Substitutions in a nanobody designed against HPr

The target is the phosphocarrier protein HPr from Lacrimispora saccharolytica.

Target sequence: MKAFDYTVREQSGIHARPAVKLAMESQKYNSRIILFLDEKTADASDVMAIMGLNIKFDDIIRVEITGTDEDTAYEGLRDFLFNRLPY

Starting nanobody, numbered sequentially along the chain: QVQLQESGGGLVQAGDSLRLSCTTSGSTLGIYNMGWFRQAPGEEREFGASILKTGGTNYADSVKGRFTISRDNAKNTVYLQMNSLKAEDTAVYYCAALYFAGSDYSDFPLYWGQGTQVTVSS

Co-folded model of the target and the binder:
């Protein structure tokens, strides 16, 4: 398992449009990717589950990655969240 | 534009089962990823269950094993079978549809129904 935290920099949070982009990125990997916010979790490949977290600006989400390609998914998801989502 | 209408809510006792329906109009169900969300008084709307247009399903941990989402594209209807209901399942249940076309990520409209009340008494 690989894991990291991300502090949400997106002013409108991670709602429909960013949630779709995150789900599409997550679907590139064979690993299971789980997002944590407080006591709630979501499968990161499911746009509706991500939207159900109600992720807001300045929230800290934990990303947990488990699978045969978890090292590749970890680097890809970190690059995506830190460098490719506009804020 | 798709319109969503929930039905099947009501007052039940803890331990009972209830089946919600969500009927689509204005478009065919088969092109949407569908979901059920719920909102208790004073709470934010929370994810319950989803079913992709390809048939894959996901569930919130709080309902996994008790709730089952299914779809009948021929009837333009999505179902939520709710078993072993608890007082904490009391909420307004909303159907949601997300259109997702090909590789175009710029327009992902999300549609909501009006909601149906489910009340579980102890």
């Amino acid at each position: 398992m690989k894991a990291f935290d991300y502090t949400v920099r997106e002013q409108s949070g991670i709602h429909a449009r960013p949630a779709v982009k995150l789900a599409m990125e997550s679907q590139k990997y064979n690993s299971r990717i789980i997002l944590f916010l407080d006591e709630k979790t979501a499968d990161a490949s499911d746009v509706m589950a991500i939207m159900g977290l109600n992720i807001k600006f300045d929230d800290i989400i934990r990303v947990e990655i488990t699978g045969t390609d978890e090292d590749t998914a970890y680097e890809g998801l970190r690059d995506f969240l830190f460098n490719r989502l506009p804020y | 534009q798709v319109q969503l209408q929930e039905s099947g809510g009501g007052l039940v006792q803890a331990g009972d089962s209830l089946r919600l329906s969500c009927t689509t109009s204005g478009s065919t169900l088969g092109i949407y990823n569908m979901g059920w969300f719920r909102q208790a008084p004073g709470e934010e709307r929370e994810f319950g269950a989803s079913i992709l247009k390809t048939g894959g399903t996901n569930y919130a941990d709080s309902v996994k094993g008790r709730f089952t989402i299914s779809r009948d594209n021929a009837k333009n209807t999505v179902y939520l079978q709710m078993n072993s209901l608890k007082a904490e399942d009391t909420a307004v249940y909303y159907c949601a549809a997300l259109y997702f076309a090909g590789s175009d990520y710029s327009d992902f409209p999300l549609y909501w129904g009006q909601g149906t009340q489910v009340t579980v008494s102890s």

The structures and binding effects described here are computed predictions, and none is an experimental measurement.

The starting design has no reliably modelled pose, so its CDR2 residue G56 has no contacts to report. Is binding preserved, improved or reduced following G56R?

Prediction: Improved, and this variant becomes the current lead. R56 forms a salt bridge with the target's D43, although it also lies near the like-charged R32. Giving this position a side chain that reaches the target may help the nanobody settle into one orientation.

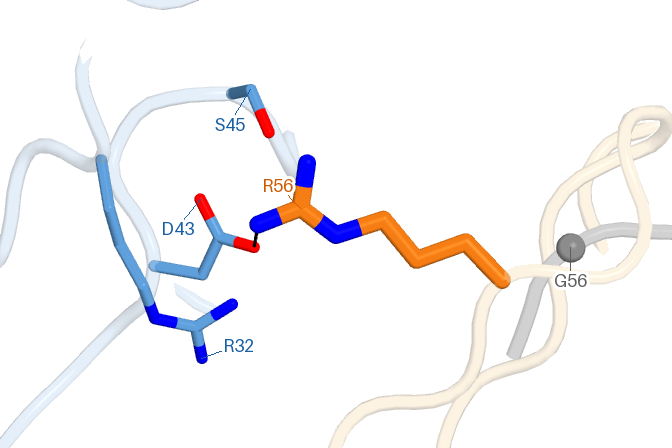
G56R beside target R32, D43 and S45, with the old side chain in gray, the new one in orange and target residues in blue. In every panel, a dashed line is a polar contact in that particular model; the text goes by what most predictions agree on, which may be fewer bonds.

The nanobody's L52, also in CDR2, only grazes the target's D46. What happens to binding if we go with L52H?

Prediction: It gets much weaker. The model no longer places the nanobody with confidence. A polar ring may suit this spot poorly, but there are no dependable contacts to test that idea against.

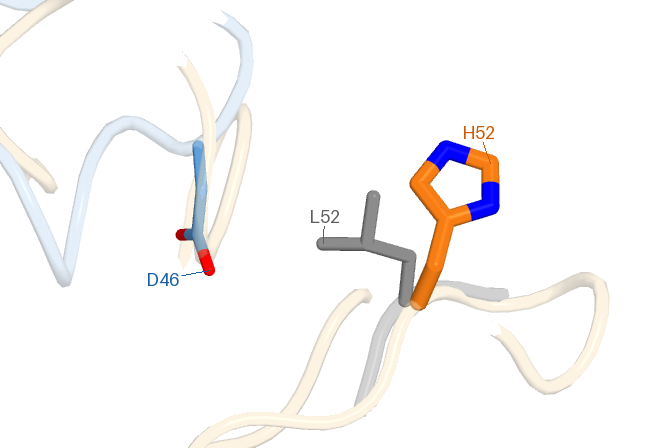
L52H laid onto the earlier design's pose, with target D46.

The nanobody's R56 pairs with target D43 and sits close to target R32. True or false: with R56W, it no longer binds as well as the current lead.

Prediction: False; it binds about as well. W56 merely brushes R32 and D43. Losing the salt bridge may be offset by relief from the neighboring positive charge, so that bridge appears dispensable. The lead keeps R56.

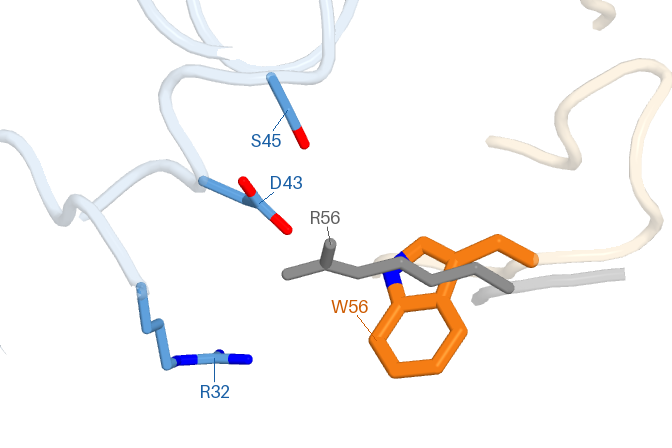
R56W with target R32, D43 and S45.

Back at the nanobody's L52, which lightly touches target D46, what is the expected affinity change for the L52K variant?

Prediction: None to speak of. K52 skims target Q27 and S45 without pairing with D46. The nanobody's E44 and R45 gain contacts with target N54, while its R56 loses the bridge to D43 and its A96 stops packing against M48. These changes may cancel out, and L52 stays.

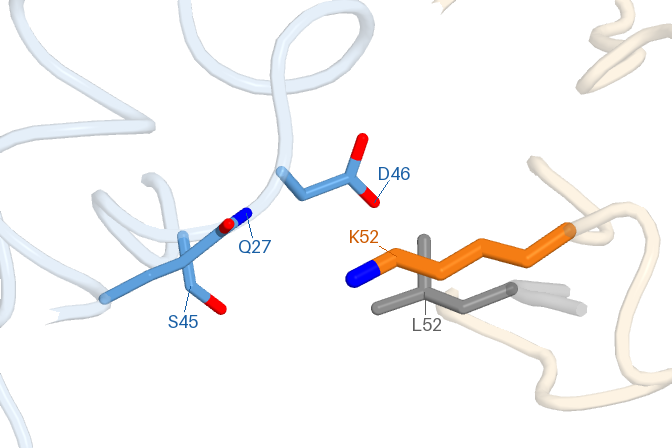
L52K with target Q27, S45 and D46.

G35, in the nanobody's CDR1, makes only faint contact with the target's M48. Is the G35D variant a stronger binder?

Prediction: No, it is a far weaker one, with no trustworthy pose. Glycine probably leaves room for the methionine, whereas aspartate would put a charge beside that nonpolar side chain and near the target's acidic D46.

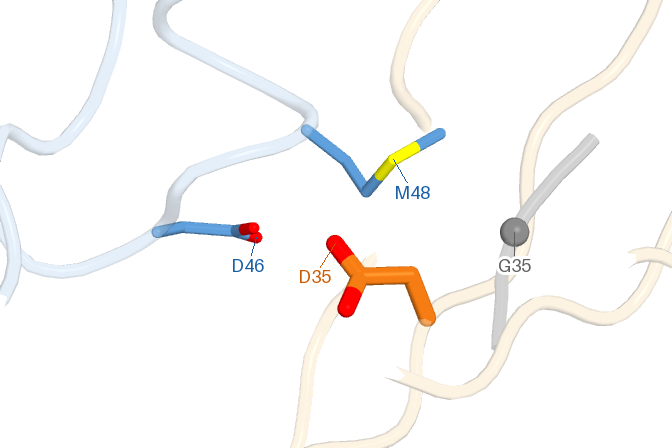
G35D with target D46 and M48.

The nanobody's S50, in CDR2, hydrogen-bonds to the target's D46. Could S50I give it a tighter hold on the target?

Prediction: No, a much looser hold, and the pose becomes uncertain. Isoleucine has no hydroxyl to offer the aspartate, and its branched side chain likely crowds a space that serine fits.

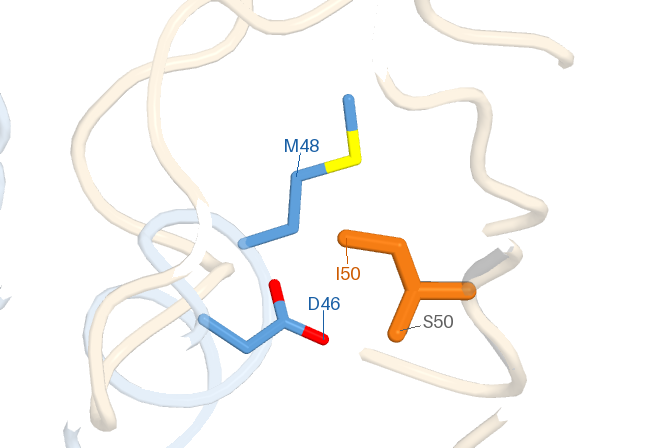
S50I laid onto the earlier design's pose, with target D46 and M48.

Tyrosine, like the S50 that bonds to target D46, carries a hydroxyl. Is binding preserved, improved or reduced following S50Y?

Prediction: Greatly reduced. Again the model finds no convincing placement. Tyrosine holds its hydroxyl at the far end of a large ring, so it probably cannot reproduce serine's short reach to D46.

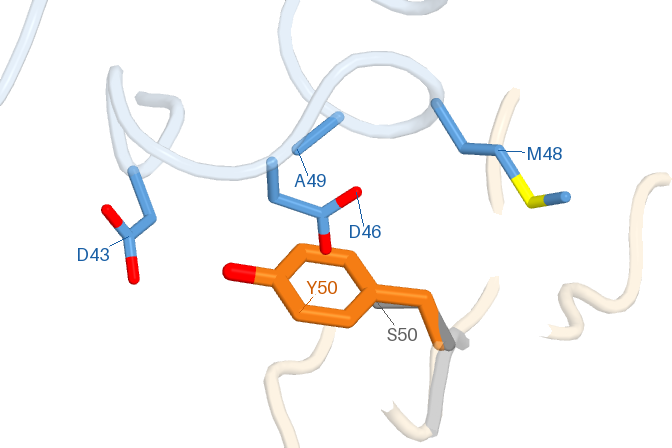
S50Y laid onto the earlier design's pose, with target D43, D46, M48 and A49.

The current lead still has L52 at the edge of contact with target D46. What happens to binding if we go with L52F?

Prediction: It improves, making G56R/L52F the current lead. F52 rests against D46. Elsewhere, the nanobody's E44 packs against target N54 and its D61 hydrogen-bonds to target T41. A broad, nonpolar ring seems to cover this surface better than leucine or lysine, without the polar atoms of histidine's ring.

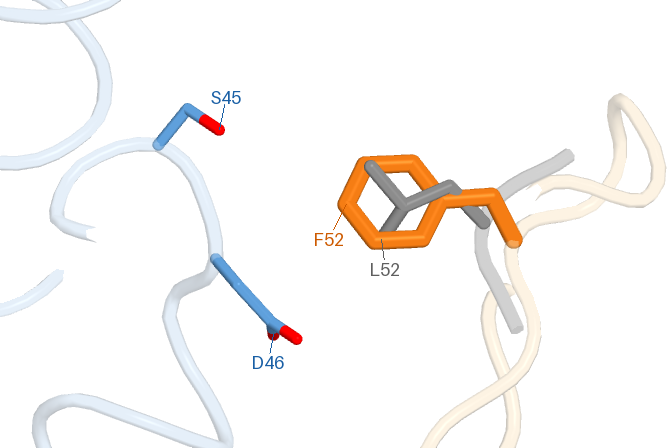
L52F with target S45 and D46.

Leucine offers an uncharged alternative to the nanobody's G35, which just reaches target M48. True or false: with G35L, the nanobody no longer binds as well as the current lead.

Prediction: True, it binds far less well and has no dependable pose. Since both a charged and a nonpolar replacement fare badly, lack of room is the likelier common cause.

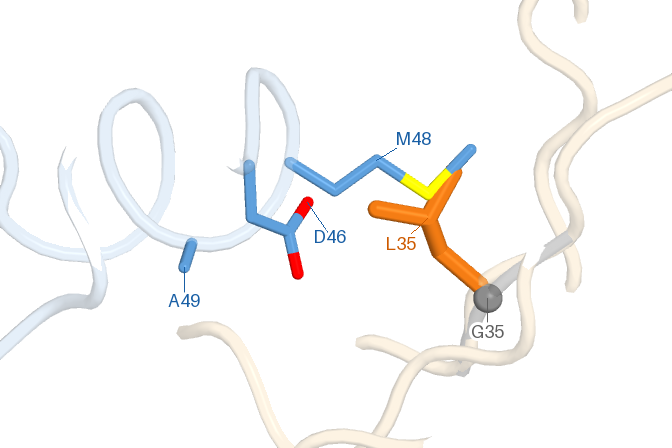
G35L laid onto the earlier design's pose, with target D46, M48 and A49.

D104, in the nanobody's CDR3, has no consistent contact with the target. What is the expected affinity change for the D104R variant?

Prediction: A decrease. R104 makes no lasting contact either, so the contacts do not explain the loss. Reversing the charge might alter the loop's shape or its longer-range electrostatics.

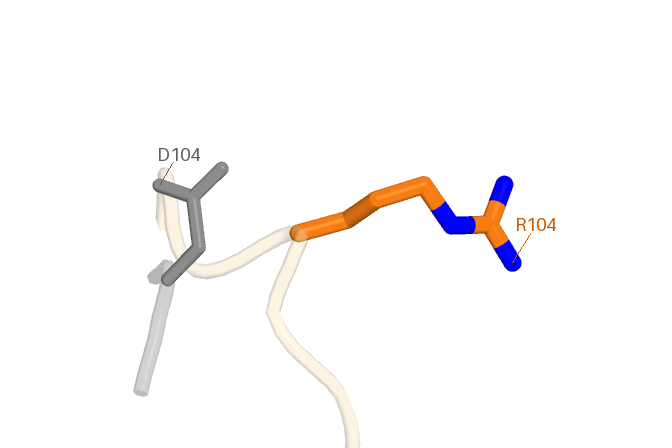
D104R with the old binder laid onto the new pose and no target residue near enough to draw.

The nanobody's A96, at the base of CDR3, packs against the target's M48. Is the A96F variant a stronger binder?

Prediction: No, it is much weaker. F96 touches both M48 and M51, and the nanobody's S50 now meets M48 too. However, its F100 loses contact with target Q27, and its L110 with target M51. The large ring probably wedges into a snug site and shifts the rest of the loop.

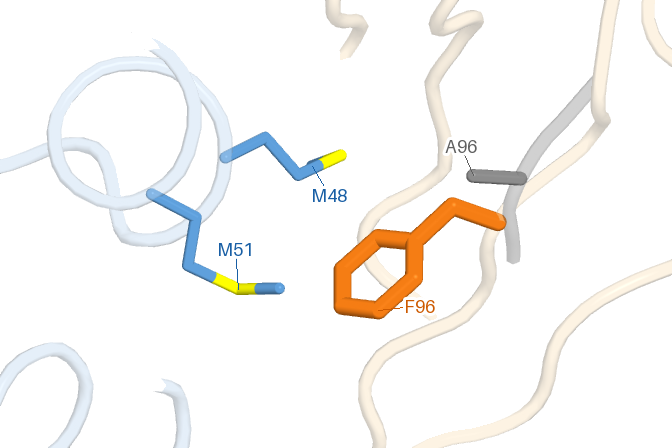
A96F with target M48 and M51.

Asparagine can donate a hydrogen bond, as the nanobody's S50 does to target D46. Could S50N give a tighter hold?

Prediction: No, a far looser one. N50 keeps the bond and presses against D46 and M48, but the nanobody's A96 comes away from M48 and its F100 from target Q27. All three replacements for S50 are larger than serine, which suggests that a hydrogen bond is not enough unless the side chain is also small.

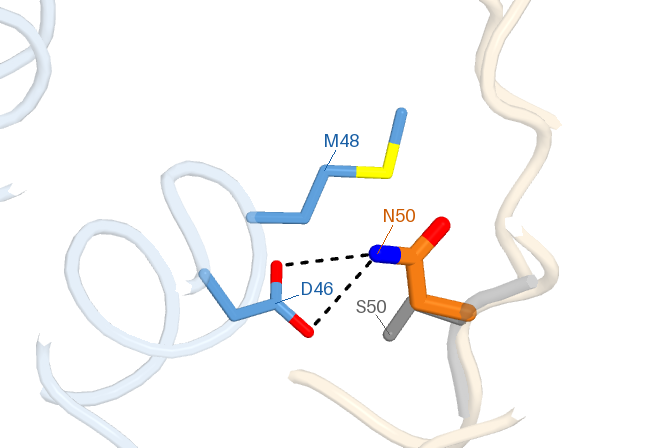
S50N with target D46 and M48.

The nanobody's F52 lies against target D46, and tyrosine would add a hydroxyl to its ring. Is binding preserved, improved or reduced following F52Y?

Prediction: Sharply reduced. Y52 still packs against D46 and adds a hydrogen bond to the backbone of target S45. The nanobody's S50 gains contact with M48, while its A96 loses M48 and its F100 loses Q27. Accommodating the hydroxyl may shift the whole nanobody, at a cost greater than the new bond repays.

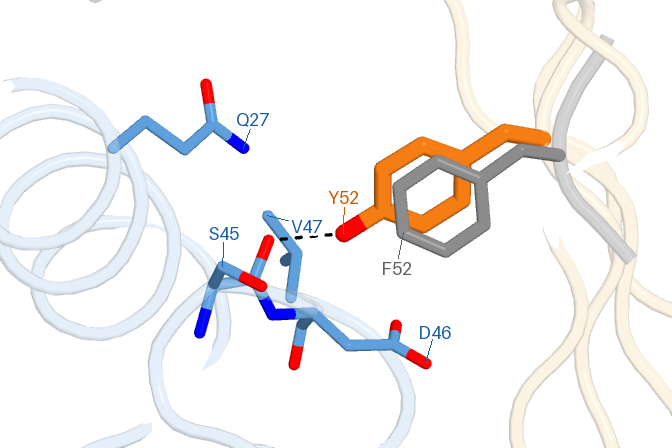
F52Y with target Q27, S45, D46 and V47.

P109, in the nanobody's CDR3, makes no persistent contact with the target. What happens to binding if we go with P109E?

Prediction: It improves greatly, and G56R/L52F/P109E becomes the current lead. E109 has no steady contact of its own. However, the neighboring F108 now packs against target R17 and the framework's W112 against target M51, while F100 leaves target Q27. The effect looks indirect: removing proline's backbone constraint may let CDR3 seat itself better, though the new charge could also contribute.

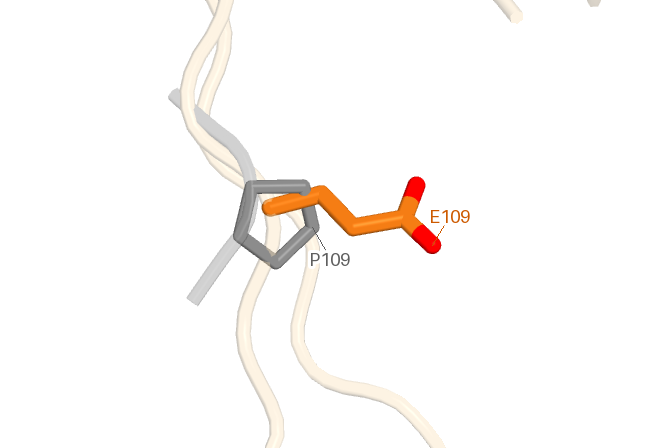
P109E, with no target residue near enough to draw.

The nanobody's F108 packs against the target's A16, R17 and V20. True or false: with F108E, it no longer binds as well as the current lead.

Prediction: True, it binds less well. E108 touches R17 and forms a salt bridge with it, but gives up A16 and V20. The nanobody's W112 also loses M51, while its S50 gains M48. Covering this helical patch with a nonpolar ring appears to be worth more than pairing with its one charge.

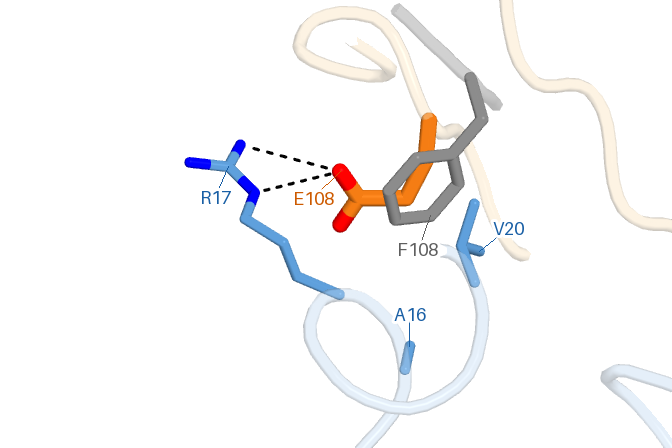
F108E with target A16, R17 and V20.

With F52 and E109 now in place, the nanobody's G35 still only brushes target M48. What is the expected affinity change for G35D in this setting?

Prediction: A large decrease. This time there is a pose to inspect, with D35 pressed against M48 and close to the like-charged target D46. The nanobody's L98 and L110 gain contact with M48 and its F37 with target G52, but its W112 loses M51. Charge repulsion probably compounds the crowding suggested by G35L.

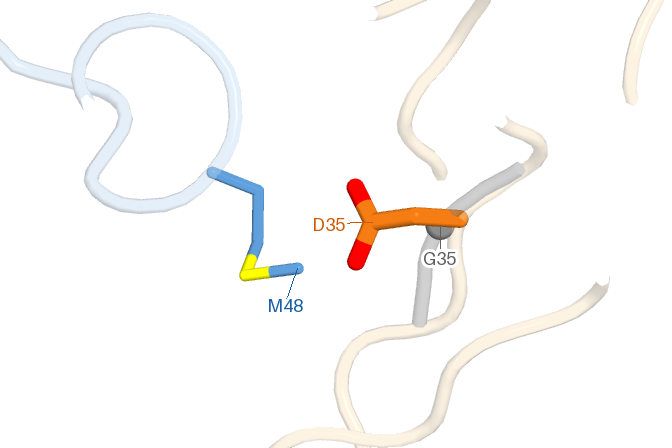
G35D with target M48.

N33, in the nanobody's CDR1, has only a glancing contact with target M48. Is the N33R variant a stronger binder?

Prediction: No, it is far weaker. R33 forms a salt bridge with target D46 and packs against D46 and M48, and the nanobody's S50 also meets M48. These gains do not account for the result. One possibility is that the long, charged side chain disturbs the close fit around those two target residues.

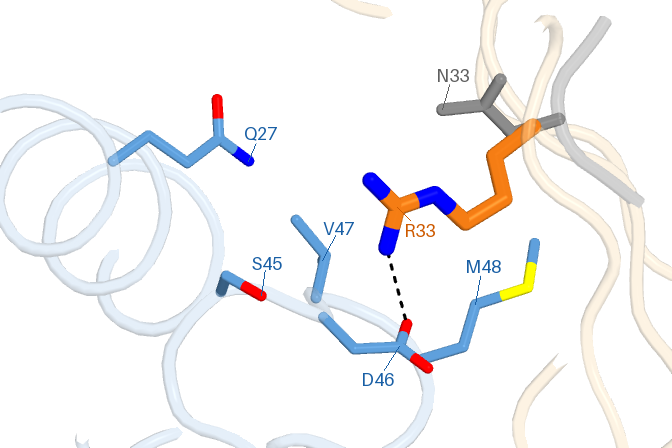
N33R with target Q27, S45, D46, V47 and M48.

The nanobody's Y105, in CDR3, lies against the target's V20 and M24. Could Y105F give it a tighter hold?

Prediction: No, the hold stays similar. F105 keeps M24 but no longer packs against V20, and the framework's F47 picks up target G52. The hydroxyl seems to matter little on this nonpolar patch. The lead retains Y105.

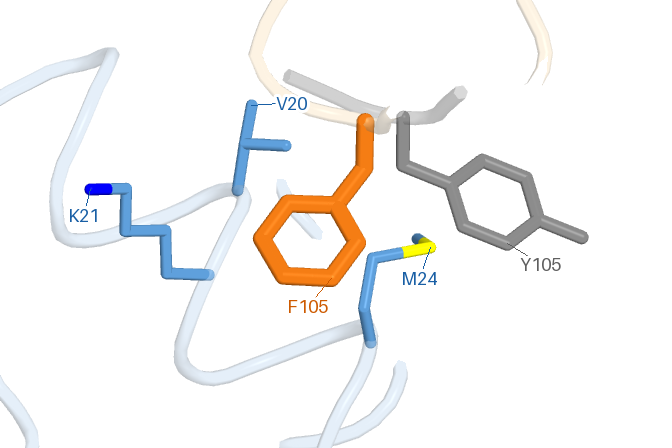
Y105F with target V20, K21 and M24.

In the current lead, the nanobody's A96 touches target M48 only lightly. Is binding preserved, improved or reduced following A96T?

Prediction: Preserved. T96 packs against M48, and the framework's F37 gains contact with target M51. The site apparently has room for threonine, though not for phenylalanine, but the extra packing brings no clear benefit and A96 stays.

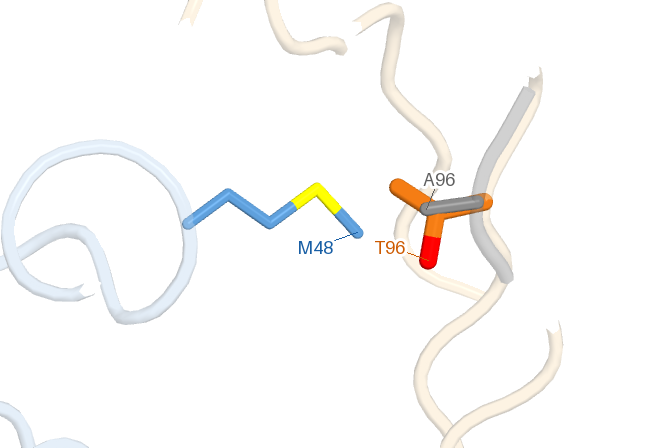
A96T with target M48.

The best design overall is G56R/L52F/P109E. It has a confidently modelled interface and is predicted to bind far better than the starting nanobody.

Final sequence: QVQLQESGGGLVQAGDSLRLSCTTSGSTLGIYNMGWFRQAPGEEREFGASIFKTGRTNYADSVKGRFTISRDNAKNTVYLQMNSLKAEDTAVYYCAALYFAGSDYSDFELYWGQGTQVTVSS

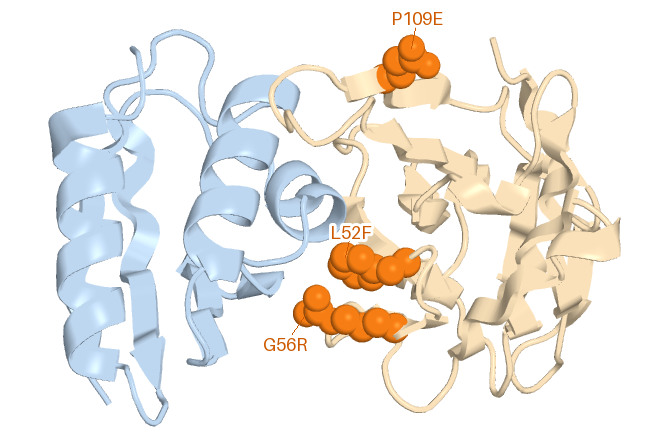
The final complex, with the target in pale blue, the nanobody in pale orange and the side chains that differ from the start as orange spheres.

The predictions favor a binder that covers HPr's exposed nonpolar helical surfaces with aromatic and aliphatic side chains. The nanobody's F100, Y105 and F108 together cover target A16, R17, V20 and M24. Tyrosine or phenylalanine serves at 105, while glutamate is a poorer choice at 108. On the target's other contacted helix, V47, M48, A49 and M51 are met by the nanobody's F37, F47, L98, L110 and W112. Glutamate is strongly preferred to proline at 109, apparently for its effect on the loop, and aspartate is preferred to arginine at 104.

Around target D46 and M48, the predictions favor a close fit: glycine at nanobody position 35, serine at 50, asparagine over arginine at 33, and alanine or threonine at 96. S50 and N58 hydrogen-bond to D46, and position 52 does best with phenylalanine, whose ring carries no polar group. At the rim, the nanobody's R56 meets target D43 and S45, although tryptophan did about as well when tried. Its D61 bonds to target T41, and its E44 and R45 engage N54, with E44 also pairing with K56.

The models argue against bulk near M48, a negative charge beside D46 and polar rings at position 52. They also caution against choosing a substitution for one new salt bridge or hydrogen bond, since several variants gain such a bond and are still predicted to bind less well.